Improving a minibinder against a UspA domain-containing protein

Target, a UspA domain-containing protein from the TACK group of archaea: MEVSIRSILIPIGLKTSLSPLEFLDYLIPDKSGVEVTLMTVITLPSVTSLEQNEIEELDIVKESNKKLDESAEILSRMGFKVRKKILYSRDVAEAIIEESIQNPYDLIILIKRRKVPKFIGRSISKSVLPRIFKPILVLTME
Starting design, a minibinder of 94 residues: DDELERRIRRLRRQAERFGIAFKIYLVFKSRKTGRWYILEIELTSGGVRIPIEPLDEEPDDDDDEEEEEPRAEFFKFFEKLLEWFSRREEEEEE

A model of the two together, with the target as the first chain:
């Protein structure tokens, strides 16, 4: 069996350092057939008090899109095919887990300044992944 | 086995040059216990270890030993992943 990494998920927050993306360029020199999905999870204070079009005008949403565009440009210059996603959720960990269940990612890359979050093992829909595994690469800035 | 260790050492050295700590985890759900677990690739002076822990719940003493099938699948995936990462470096001479 050959391993072929074709789809990578990278959650990106407003405070995520983008310098570790240079390590990905080294780690994956042949980017043919590799697509990276950059995903931001936004926690809104109250969704029921805002209309959908008002949500899109919030500064945090605009800043998140700008960060995603910047991140996408960096990866595209390296030769990666890039997609961008924004999700709204009160639980960032559960949003990442659910996204990884619903889509055929081969690798999840987390960019952290500290230890690995323990939330990764708590799946909201545990009945969906009885035997599926997805490797998680953690890049921690020191 | 020796090839795997060489690839891991090379990656670790390069991650240090970038100022990055590098770790790989696998998350899975046990069919026997119904609980979620995480595996980690741990490199020691004595070799490679794959610790397994339950997530966000109290540890059960015996569950780790019963998850050989997912651990074996992770080993296989990890070896192929490292080959994929270093498929262009293997023949480089410094």
């Amino acid at each position: 069996m050959e391993v072929s990494i074709r789809s990578i998920l990278i959650p990106i927050g407003l405070k995520t350092s983008l310098s570790p993306l240079e390590f990905l360029d080294y780690l994956i020199p042949d980017k043919s057939g590799v697509e990276v999905t950059l995903m931001t999870v936004i926690t809104l204070p109250s969704v029921t008090s805002l209309e959908q079009n008002e949500i899109e005008e919030l500064d945090i949403v605009k800043e998140s899109n700008k960060k995603l565009d910047e991140s996408a440009e960096i990866l595209s210059r390296m030769g990666f095919k890039v997609r961008k996603k924004i999700l709204y959720s009160r639980d960032v960990a559960e949003a990442i887990i659910e996204e990884s269940i619903q889509n055929p990612y081969d690798l999840i890359i987390l960019i952290k300044r500290r230890k690995v979050p323990k939330f990764i093992g708590r799946s909201i829909s545990k009945s969906v992944l009885p035997r599926i595994f997805k490797p998680i690469l953690v890049l921690t800035m020191e | 086995d020796d090839e795997l260790e060489r690839r891991i050492r090379r990656l670790r050295r390069q991650a240090e040059r970038f100022g990055i700590a590098f770790k790989i985890y696998l998350v899975f759900k046990s069919r026997k216990t119904g609980r979620w677990y995480i595996l980690e690739i741990e490199l020691t002076s004595g070799g490679v270890r794959i610790p397994i822990e339950p997530l966000d719940e109290e540890p059960d003493d015996d569950d780790d030993e019963e998850e050989e099938e997912p651990r074996a699948e992770f080993f296989k995936f990890f070896e192929k992943l490292l080959e994929w990462f270093s498929r262009r470096e293997e023949e480089e001479e410094e």

The starting design meets the target along two surfaces. The first is a strand pairing. Binder residues Gly19, Ala21, Lys23 and Tyr25 form backbone hydrogen bonds with target residues Glu142, Thr140, Val138 and Ile136, so the binder's first strand lies alongside the target's last one. Just before that strand, Phe18 at the end of binder helix 1 sits against Glu22, Phe23 and Tyr26 on a target helix. The second surface is made by binder helix 2, where Phe77, Lys80, Leu81, Trp84 and Phe85 cover a mostly greasy patch that includes Val3, Ile5, Leu27, Ile28 and Val34 of the target. Charges sit around the edges: binder Glu69 and Glu73 pair with target Arg131, and binder Arg87 pairs with target Asp30.

Every structure and every verdict here comes from computation, and no experiment stands behind any of them. Each variant is built on the current lead, which at first is the starting design. A variant predicted to be better becomes the new lead; otherwise all its edits are dropped.

Consider Phe18 to His together with Lys80 to Tyr. Phe18 lies against target residues Glu22, Phe23 and Tyr26, while Lys80, on helix 2, rests on Val3. Relative to the current lead, the affinity of this binder for the target is predicted to be much lower. The model settles on no reliable pose, so the new contacts can't be read. A likely factor is that histidine is more polar than phenylalanine and suits the aromatic neighbors Phe23 and Tyr26 less well.

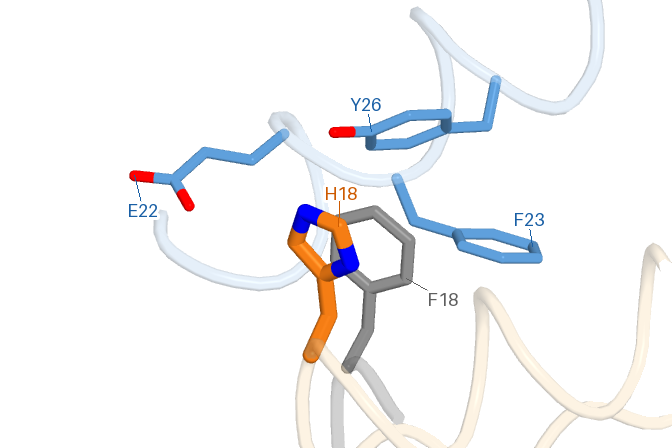
Phe18 to His near target residues Glu22, Phe23 and Tyr26, with the old side chain in gray, the new one in orange and the target's residues in blue. Only one of the repeated predictions is pictured each time, with dashes for its possible hydrogen bonds; the text counts only contacts that most of the models share.

The next variant combines Ala15 to Phe, Phe18 to Tyr and Phe22 to Leu. Ala15 is a small helix 1 residue touching Phe23 of the target, Phe18 is the aromatic residue just described, and Phe22, on the first strand, contacts Phe23 and Leu137. Under these three edits, binding to the target is predicted to be far worse. Again the pose is too uncertain to interpret. Phenylalanine is much bulkier than alanine, so crowding at position 15 may contribute, though the variant can't separate the three edits.

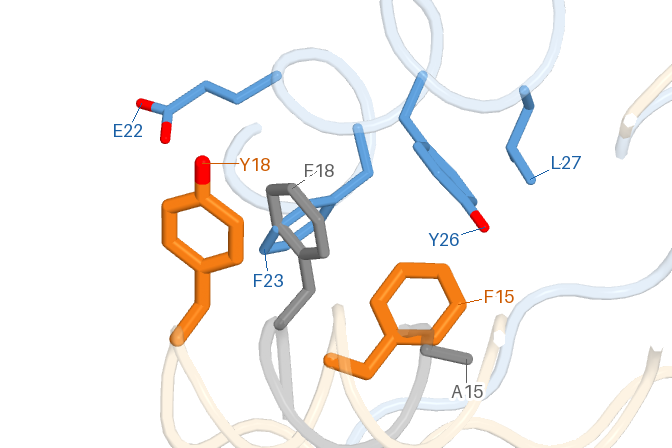
Phe18 to Tyr and Ala15 to Phe near target residues Glu22, Phe23, Tyr26 and Leu27.

Gly19 to Val is tried with Lys29 to His. Gly19 sits in the loop before the first strand and shares a backbone hydrogen bond with Glu142; Lys29, near the strand's far end, has only slight contact with Lys126, Ser127 and Leu129. On the matter of this pair, binding suffers badly in the prediction. No trustworthy arrangement emerges. Glycine's backbone is more flexible than valine's, so the edit at position 19 may disturb the start of the strand pairing.

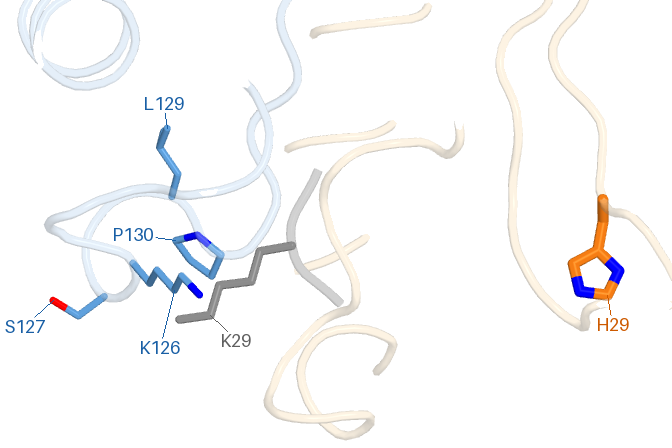
Lys29 to His, laid onto the earlier design's pose, near target residues Lys126, Ser127, Leu129 and Pro130.

Three edits come next: Ile20 to Asp, Leu55 to Tyr and Glu57 to Gln. Ile20, on the first strand, fills a greasy spot formed by Pro20, Phe23 and Leu139 of the target. Leu55 is a loop residue touching Gly121, and Glu57, in the same loop, has no steady partner. The variant is scored, and the computed verdict is strongly detrimental. Its contacts can't be assigned with confidence. The plainest suspect is Asp20, which would bring a negative charge into a hydrophobic setting.

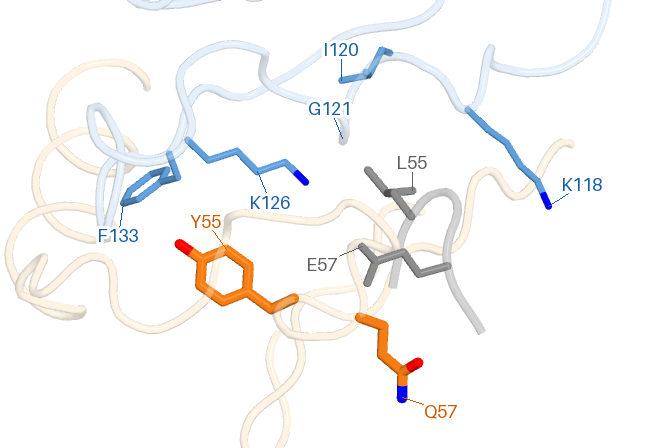
Leu55 to Tyr and Glu57 to Gln, laid onto the earlier design's pose, near target residues Lys118, Ile120, Gly121, Lys126 and Phe133.

Now Leu55 to Ile joins Glu73 to Val and Phe85 to Asp. Leu55 touches Gly121. Glu73, on helix 2, makes a salt bridge with Arg131 and also lies against Phe133, and Phe85, near the end of that helix, covers Leu27 and Ile28. Once these edits are in the sequence, affinity is expected to be lower, by a clear margin. The predicted pose is not dependable. A charged aspartate is a poor match for Leu27 and Ile28, which may explain part of the loss.

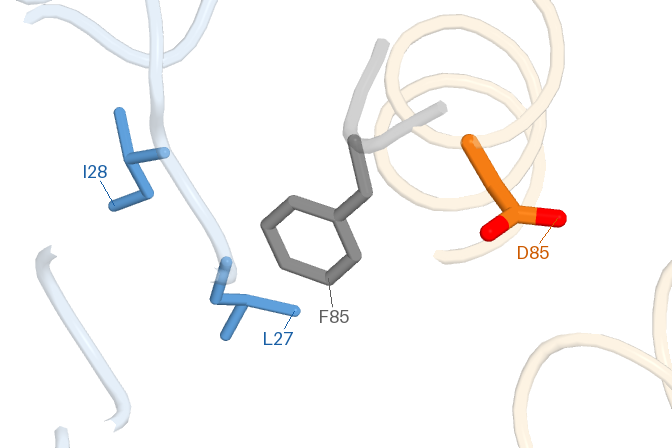
Phe85 to Asp, laid onto the earlier design's pose, near target residues Leu27 and Ile28.

Consider Ile20 to Trp with Ala21 to Thr. These neighbors share the first strand: Ile20 contacts Pro20, Phe23 and Leu139, while Ala21 has a backbone hydrogen bond with Thr140 and rests against Glu142. Relative to the current lead, this binder's modelled affinity is far lower. The new contacts stay unresolved. Tryptophan is much larger than isoleucine and may not fit the same space.

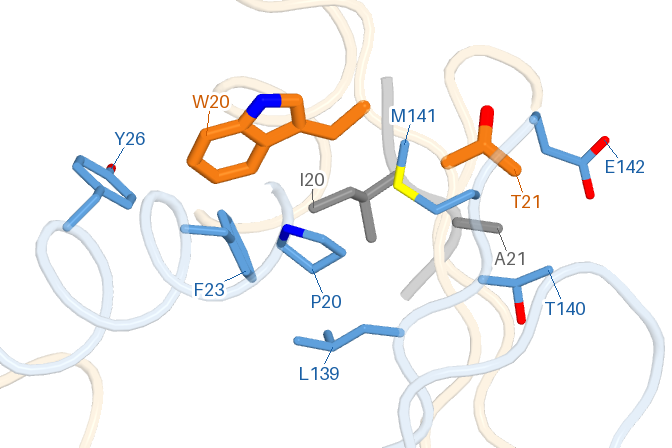
Ile20 to Trp and Ala21 to Thr, laid onto the earlier design's pose, near target residues Pro20, Phe23, Tyr26, Leu139, Thr140, Met141 and Glu142.

Arg10 to Lys is paired with Leu81 to Glu. Arg10, on helix 1, only grazes Tyr26, whereas Leu81, on helix 2, lies against Ile5. Under this pair, binding to the target is much worse by prediction. The model offers no secure pose. Glu81 would put a charge beside greasy Ile5, which is a reasonable but unproven explanation.

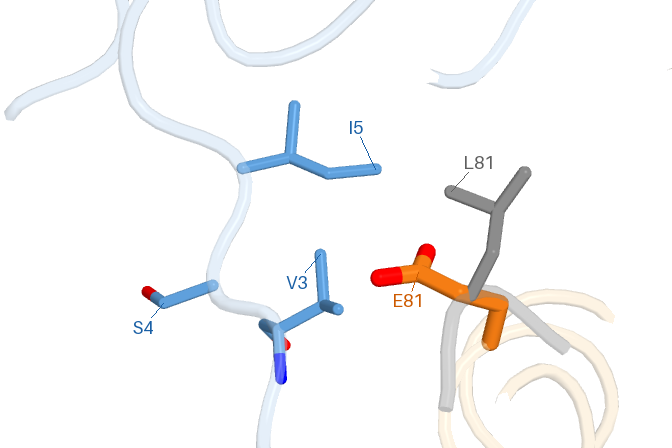
Leu81 to Glu near target residues Val3, Ser4 and Ile5.

In the next variant, Phe18 to Leu comes with Lys29 to Arg and Glu57 to Arg. Phe18 holds its place against Glu22, Phe23 and Tyr26, Lys29 has its slight contacts near Leu129, and Glu57 has no steady contact. On the matter of these edits, predicted binding suffers heavily. How the variant would sit is unclear. Leucine stays greasy but loses the aromatic ring that faces Phe23 and Tyr26, and that may matter here.

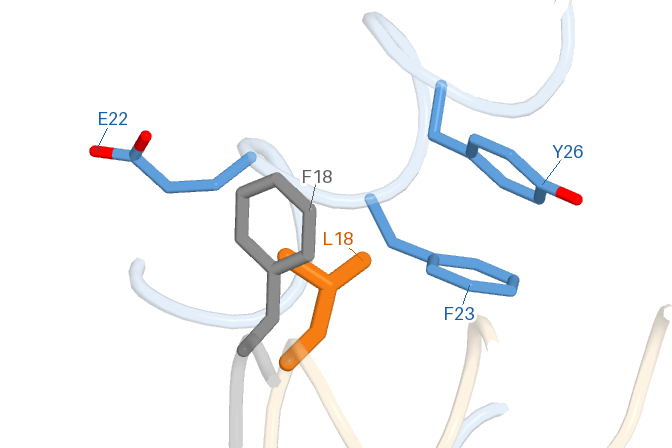
Phe18 to Leu near target residues Glu22, Phe23 and Tyr26.

Three milder-looking edits follow: Ile20 to Val, Lys23 to Arg and Phe85 to Tyr. Ile20 contacts Pro20, Phe23 and Leu139, Lys23 pairs through its backbone with Val138, and Phe85 covers Leu27 and Ile28. The variant is scored, and the computed verdict is again strongly detrimental. With no confident pose to examine, the contacts don't explain why such modest changes should cost so much.

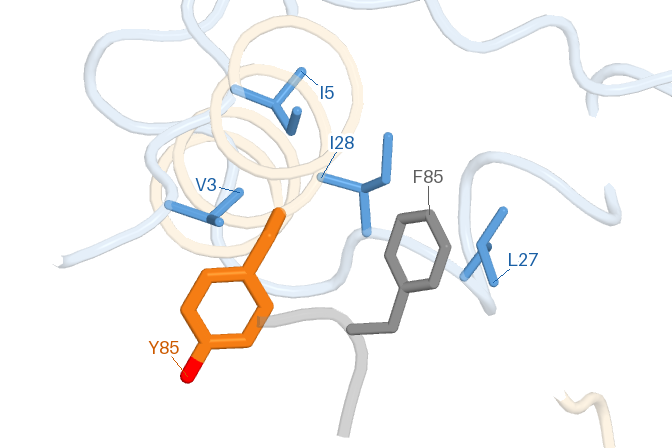
Phe85 to Tyr, laid onto the earlier design's pose, near target residues Val3, Ile5, Leu27 and Ile28.

Phe18 to Val is tested with Gly19 to Ser and Leu55 to Phe. The old residues touch, in turn, the Glu22, Phe23 and Tyr26 cluster, the backbone of Glu142, and Gly121. Once these edits are in the sequence, affinity is expected to be far lower. The interface can't be modelled reliably. Valine is smaller than phenylalanine and has no ring, so it probably covers the target helix less well.

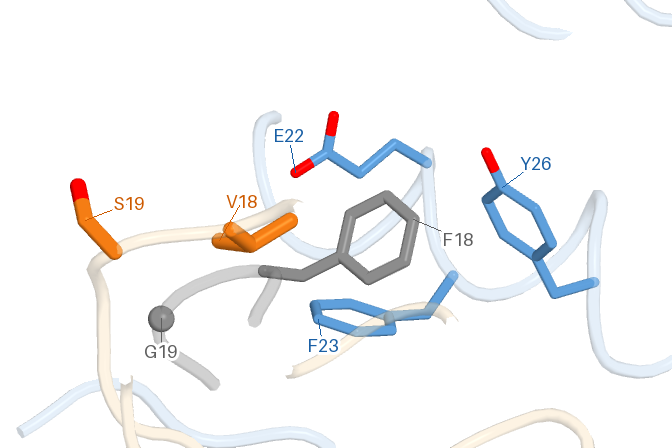
Phe18 to Val and Gly19 to Ser near target residues Glu22, Phe23 and Tyr26.

Consider Phe18 to Tyr, Lys80 to Tyr and Leu81 to Asn together. Phe18 sits on the target helix, and Lys80 and Leu81 are helix 2 neighbors touching Val3 and Ile5 respectively. Relative to the current lead, the predicted affinity of this binder is much lower. No firm contacts can be given. Asparagine is polar where leucine is greasy, so the contact with Ile5 is probably weakened.

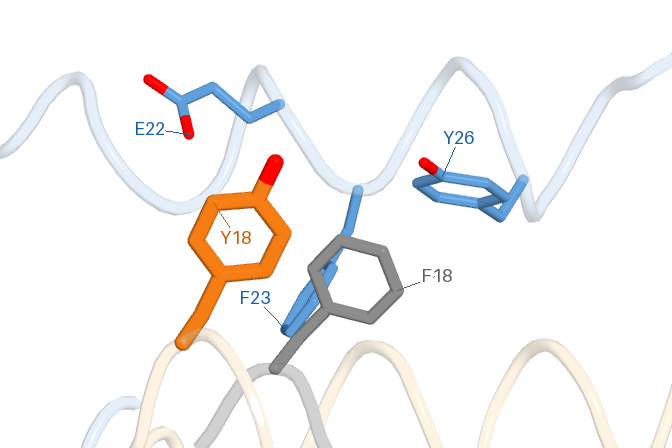
Phe18 to Tyr near target residues Glu22, Phe23 and Tyr26.

Arg10 to His now accompanies Trp84 to Glu and Phe85 to Leu. Arg10 only skims Tyr26. Trp84 is a broad helix 2 residue covering Ile5, Ile28 and Val34, and Phe85 beside it covers Leu27 and Ile28. Under these edits, binding to the target is predicted to be worse, plainly though not drastically. The pose remains in doubt. Exchanging a large aromatic residue for a charged one at position 84 is a likely contributor.

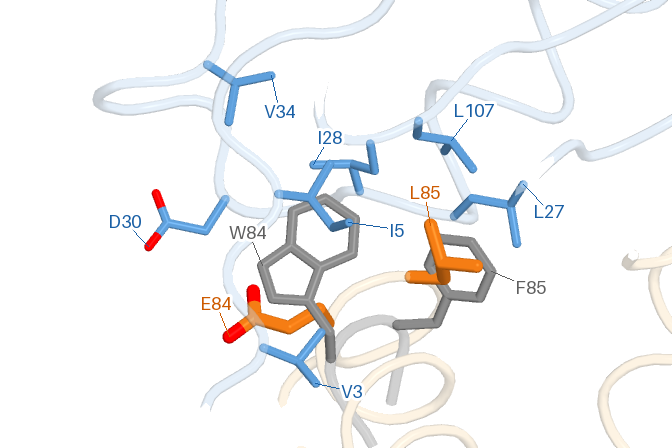
Trp84 to Glu and Phe85 to Leu near target residues Val3, Ile5, Leu27, Ile28, Asp30, Val34 and Leu107.

The first strand changes next, with Lys23 to Glu and Val27 to Gln. Lys23 has its backbone hydrogen bond with Val138, and Val27 rests on Ile120. On the matter of this pair, predicted binding improves greatly, and the variant becomes the current lead. Glu23 keeps the backbone bond. Gln27 now reaches the backbones of Leu129, Pro130 and Ile132 through its side chain and lies against Pro130 and Phe133. The whole pose shifts: Leu55 moves onto Pro130 and Leu81 gains Val3, while the salt bridge from Glu73 to Arg131 disappears, as does the unfavorable closeness of binder Arg31 to that same arginine. The new polar contacts of Gln27 probably help, but the two edits aren't separated.

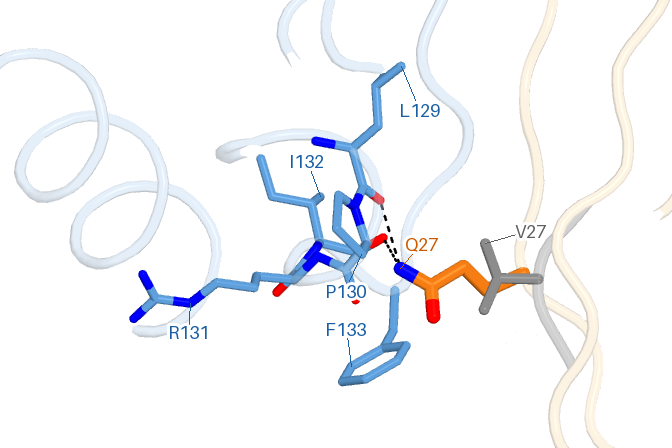
Val27 to Gln, with the old binder laid onto the new pose, near target residues Leu129, Pro130, Arg131, Ile132 and Phe133.

On this new lead, Ile20 to Leu is combined with Leu26 to Gln and Arg88 to Gly. Ile20 still contacts Pro20, Phe23 and Leu139, Leu26 rests on Pro135, and Arg88, in the loop after helix 2, hardly reaches Asp30. The variant is scored, and the computed verdict is beneficial, by a plain margin, so all three edits are carried forward. Leu20 keeps its old contacts and adds Met141. Gln26 stays against Pro135 and its side chain gains a hydrogen bond to the backbone of Phe133. Gly88 makes only slight contact with Pro29 and Asp30. The added hydrogen bond is one plausible reason for the gain.

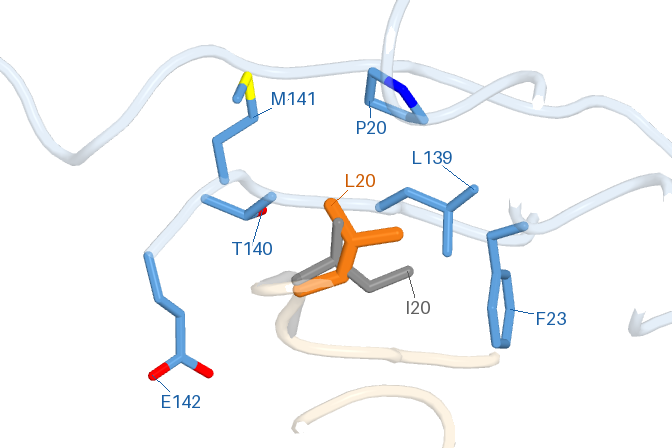
Ile20 to Leu near target residues Pro20, Phe23, Leu139, Thr140, Met141 and Glu142.

Helix 2 is edited next, with Lys76 to Glu and Lys80 to Ala. Lys76 lies loosely near Met1, and Lys80 rests on Val3. Once both edits are in the sequence, affinity is expected to be lower, again by a plain margin. Glu76 remains loosely near Met1, and Ala80 touches both Met1 and Val3. Elsewhere Phe22 gains Leu139, but Ile24 loses Leu137 and Leu81 loses Val3. Those lost greasy contacts may contribute, though the contacts as a whole don't settle the matter.

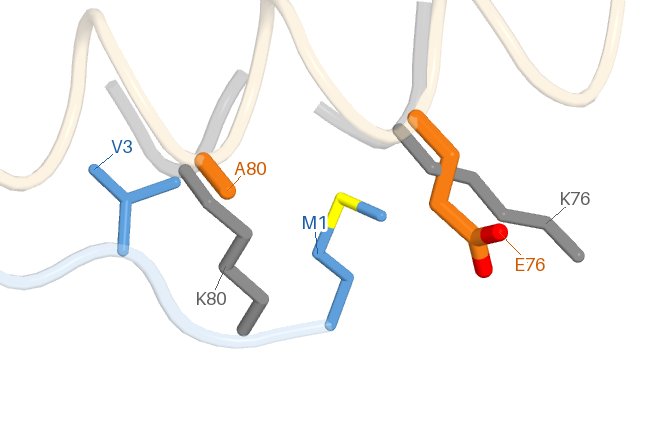
Lys80 to Ala and Lys76 to Glu near target residues Met1 and Val3.

Consider Phe22 to Leu, Tyr25 to Met and Phe85 to Ala. In the current lead, Phe22 contacts Phe23, Leu27 and Leu137. Tyr25 contacts Leu129 and Val138 and has a backbone hydrogen bond with Ile136. Phe85 covers Leu27 and Ile28. Relative to that lead, this binder's predicted affinity is far lower. Leu22 keeps only Phe23, Met25 keeps its backbone bond but exchanges Val138 for Ile136, and Ala85 touches Tyr26 instead of its former partners. Leu81 also leaves Val3 and Ile5 for Leu27. Smaller side chains at positions 22 and 85 probably cover less of the greasy surface.

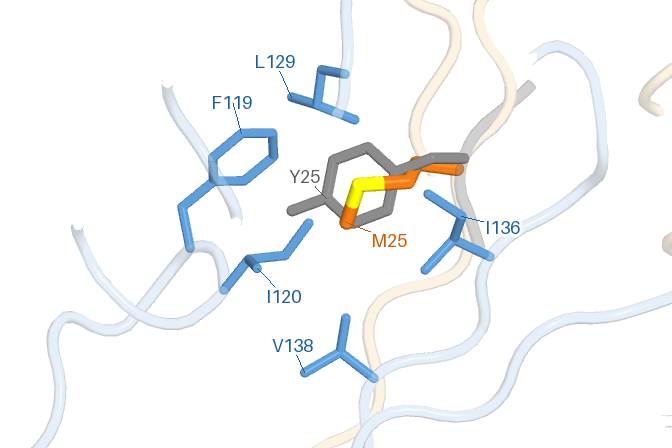
Tyr25 to Met near target residues Phe119, Ile120, Leu129, Ile136 and Val138.

Arg10 to Lys returns, now with Ile24 to Tyr and Gln27 to Leu. Arg10 just brushes Tyr26, Ile24 rests on Leu137, and Gln27 bonds through its side chain to the backbones of Leu129 and Ile132 while lying against Phe133. Under these edits, binding to the target is predicted to be much worse. Lys10 is no closer to Tyr26 than arginine was, and Tyr24 turns to Pro135. Leu27 touches Pro130 and Phe133 but can't form the side-chain hydrogen bonds of glutamine, which is a likely part of the cost.

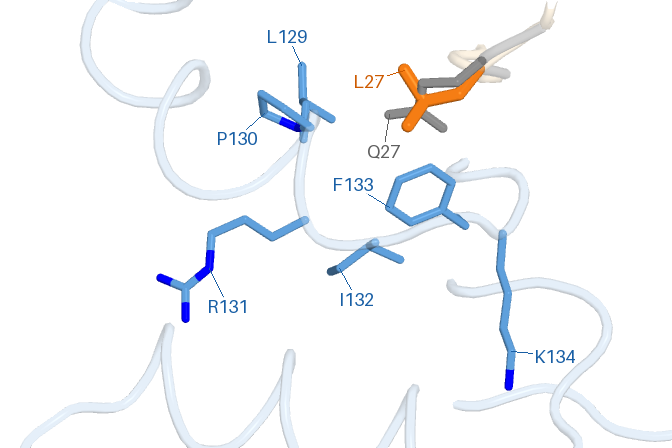
Gln27 to Leu near target residues Leu129, Pro130, Arg131, Ile132, Phe133 and Lys134.

Another variant joins Phe18 to Tyr, Glu23 to Ser and Phe85 to Ala. Phe18 lies against Glu22, Phe23 and Tyr26, Glu23 has its backbone bond with Val138, and Phe85 covers Leu27 and Ile28. On the matter of this trio, predicted binding suffers badly. Tyr18 loses Tyr26, Ser23 retains the backbone bond, and Ala85 reaches Tyr26 and Leu27 but not Ile28. Further off, Lys80 and Leu81 both lose Val3, and Arg87 loses its hydrogen bond to the backbone of Asp30. Reduced greasy contact at position 85 is a reasonable partial explanation.

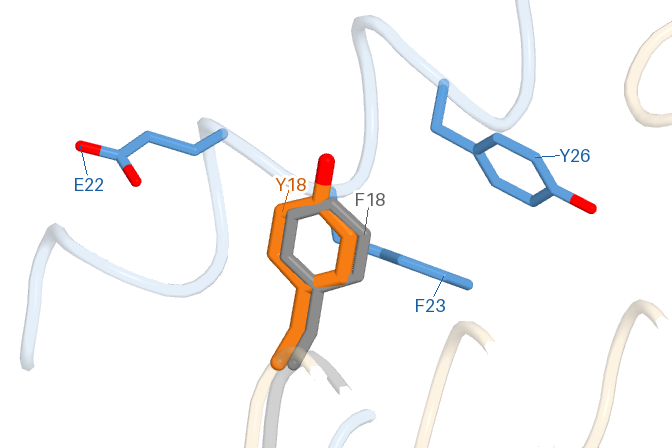
Phe18 to Tyr near target residues Glu22, Phe23 and Tyr26.

Ser45 to Asn is then tried with Phe85 to Lys. Ser45, in a binder loop, has a hydrogen bond with Glu142, and Phe85 still covers Leu27 and Ile28. The variant is scored, and the computed verdict is heavily detrimental. No dependable pose is available. Lysine would set a positive charge against two greasy residues, so position 85 is a likely source of trouble, although the edit at Ser45 can't be excluded.

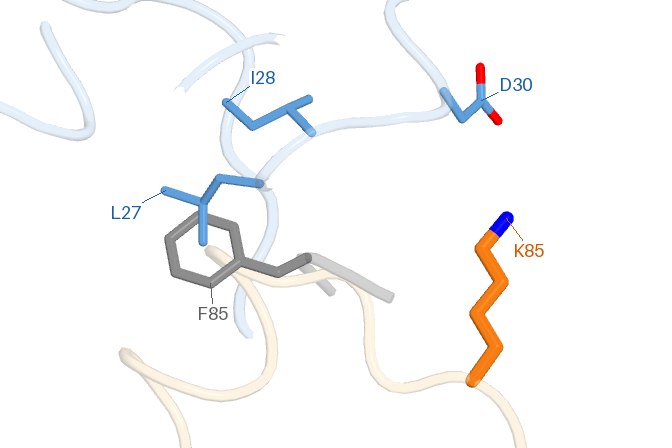
Phe85 to Lys, laid onto the earlier design's pose, near target residues Leu27, Ile28 and Asp30.

The best design overall is the current lead, which carries Ile20 to Leu, Lys23 to Glu, Leu26 to Gln, Val27 to Gln and Arg88 to Gly. It is predicted to bind far better than the starting design.

Best design: DDELERRIRRLRRQAERFGLAFEIYQQFKSRKTGRWYILEIELTSGGVRIPIEPLDEEPDDDDDEEEEEPRAEFFKFFEKLLEWFSRGEEEEEE

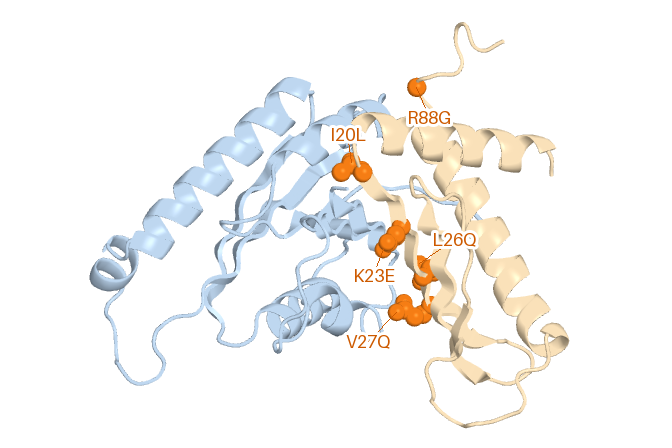
The whole final complex, with the target in pale blue, the binder in pale orange and the side chains that differ from the start shown as orange spheres.

What does this target want from a binder? The predictions favor a strand that pairs with target residues 136 to 142 through its backbone, with a greasy side chain of medium size at position 20 to meet Pro20, Phe23, Leu139 and Met141. At position 23 the backbone makes the contact; glutamate is in the best design, while arginine and serine appear only in losing variants. At positions 26 and 27 the predictions favor glutamine, whose side chain can bond to exposed backbone between Leu129 and Phe133 while still touching greasy neighbors.

Beside the strand, position 18 favors phenylalanine against Phe23 and Tyr26. On helix 2, large greasy residues carry the contact: Phe77, Leu81, Trp84 and Phe85, facing Val3, Ile5, Leu27, Ile28 and Val34. Arg87 adds a salt bridge with Asp30. The salt bridge from Glu73 to Arg131 seems dispensable, since the best design lacks it.

What to avoid, on these predictions, is charge at positions 20, 81, 84 and 85, and smaller or more polar replacements for Phe18 and Phe85. These remain cautious lessons, because every variant changes more than one residue and no single edit is tested alone.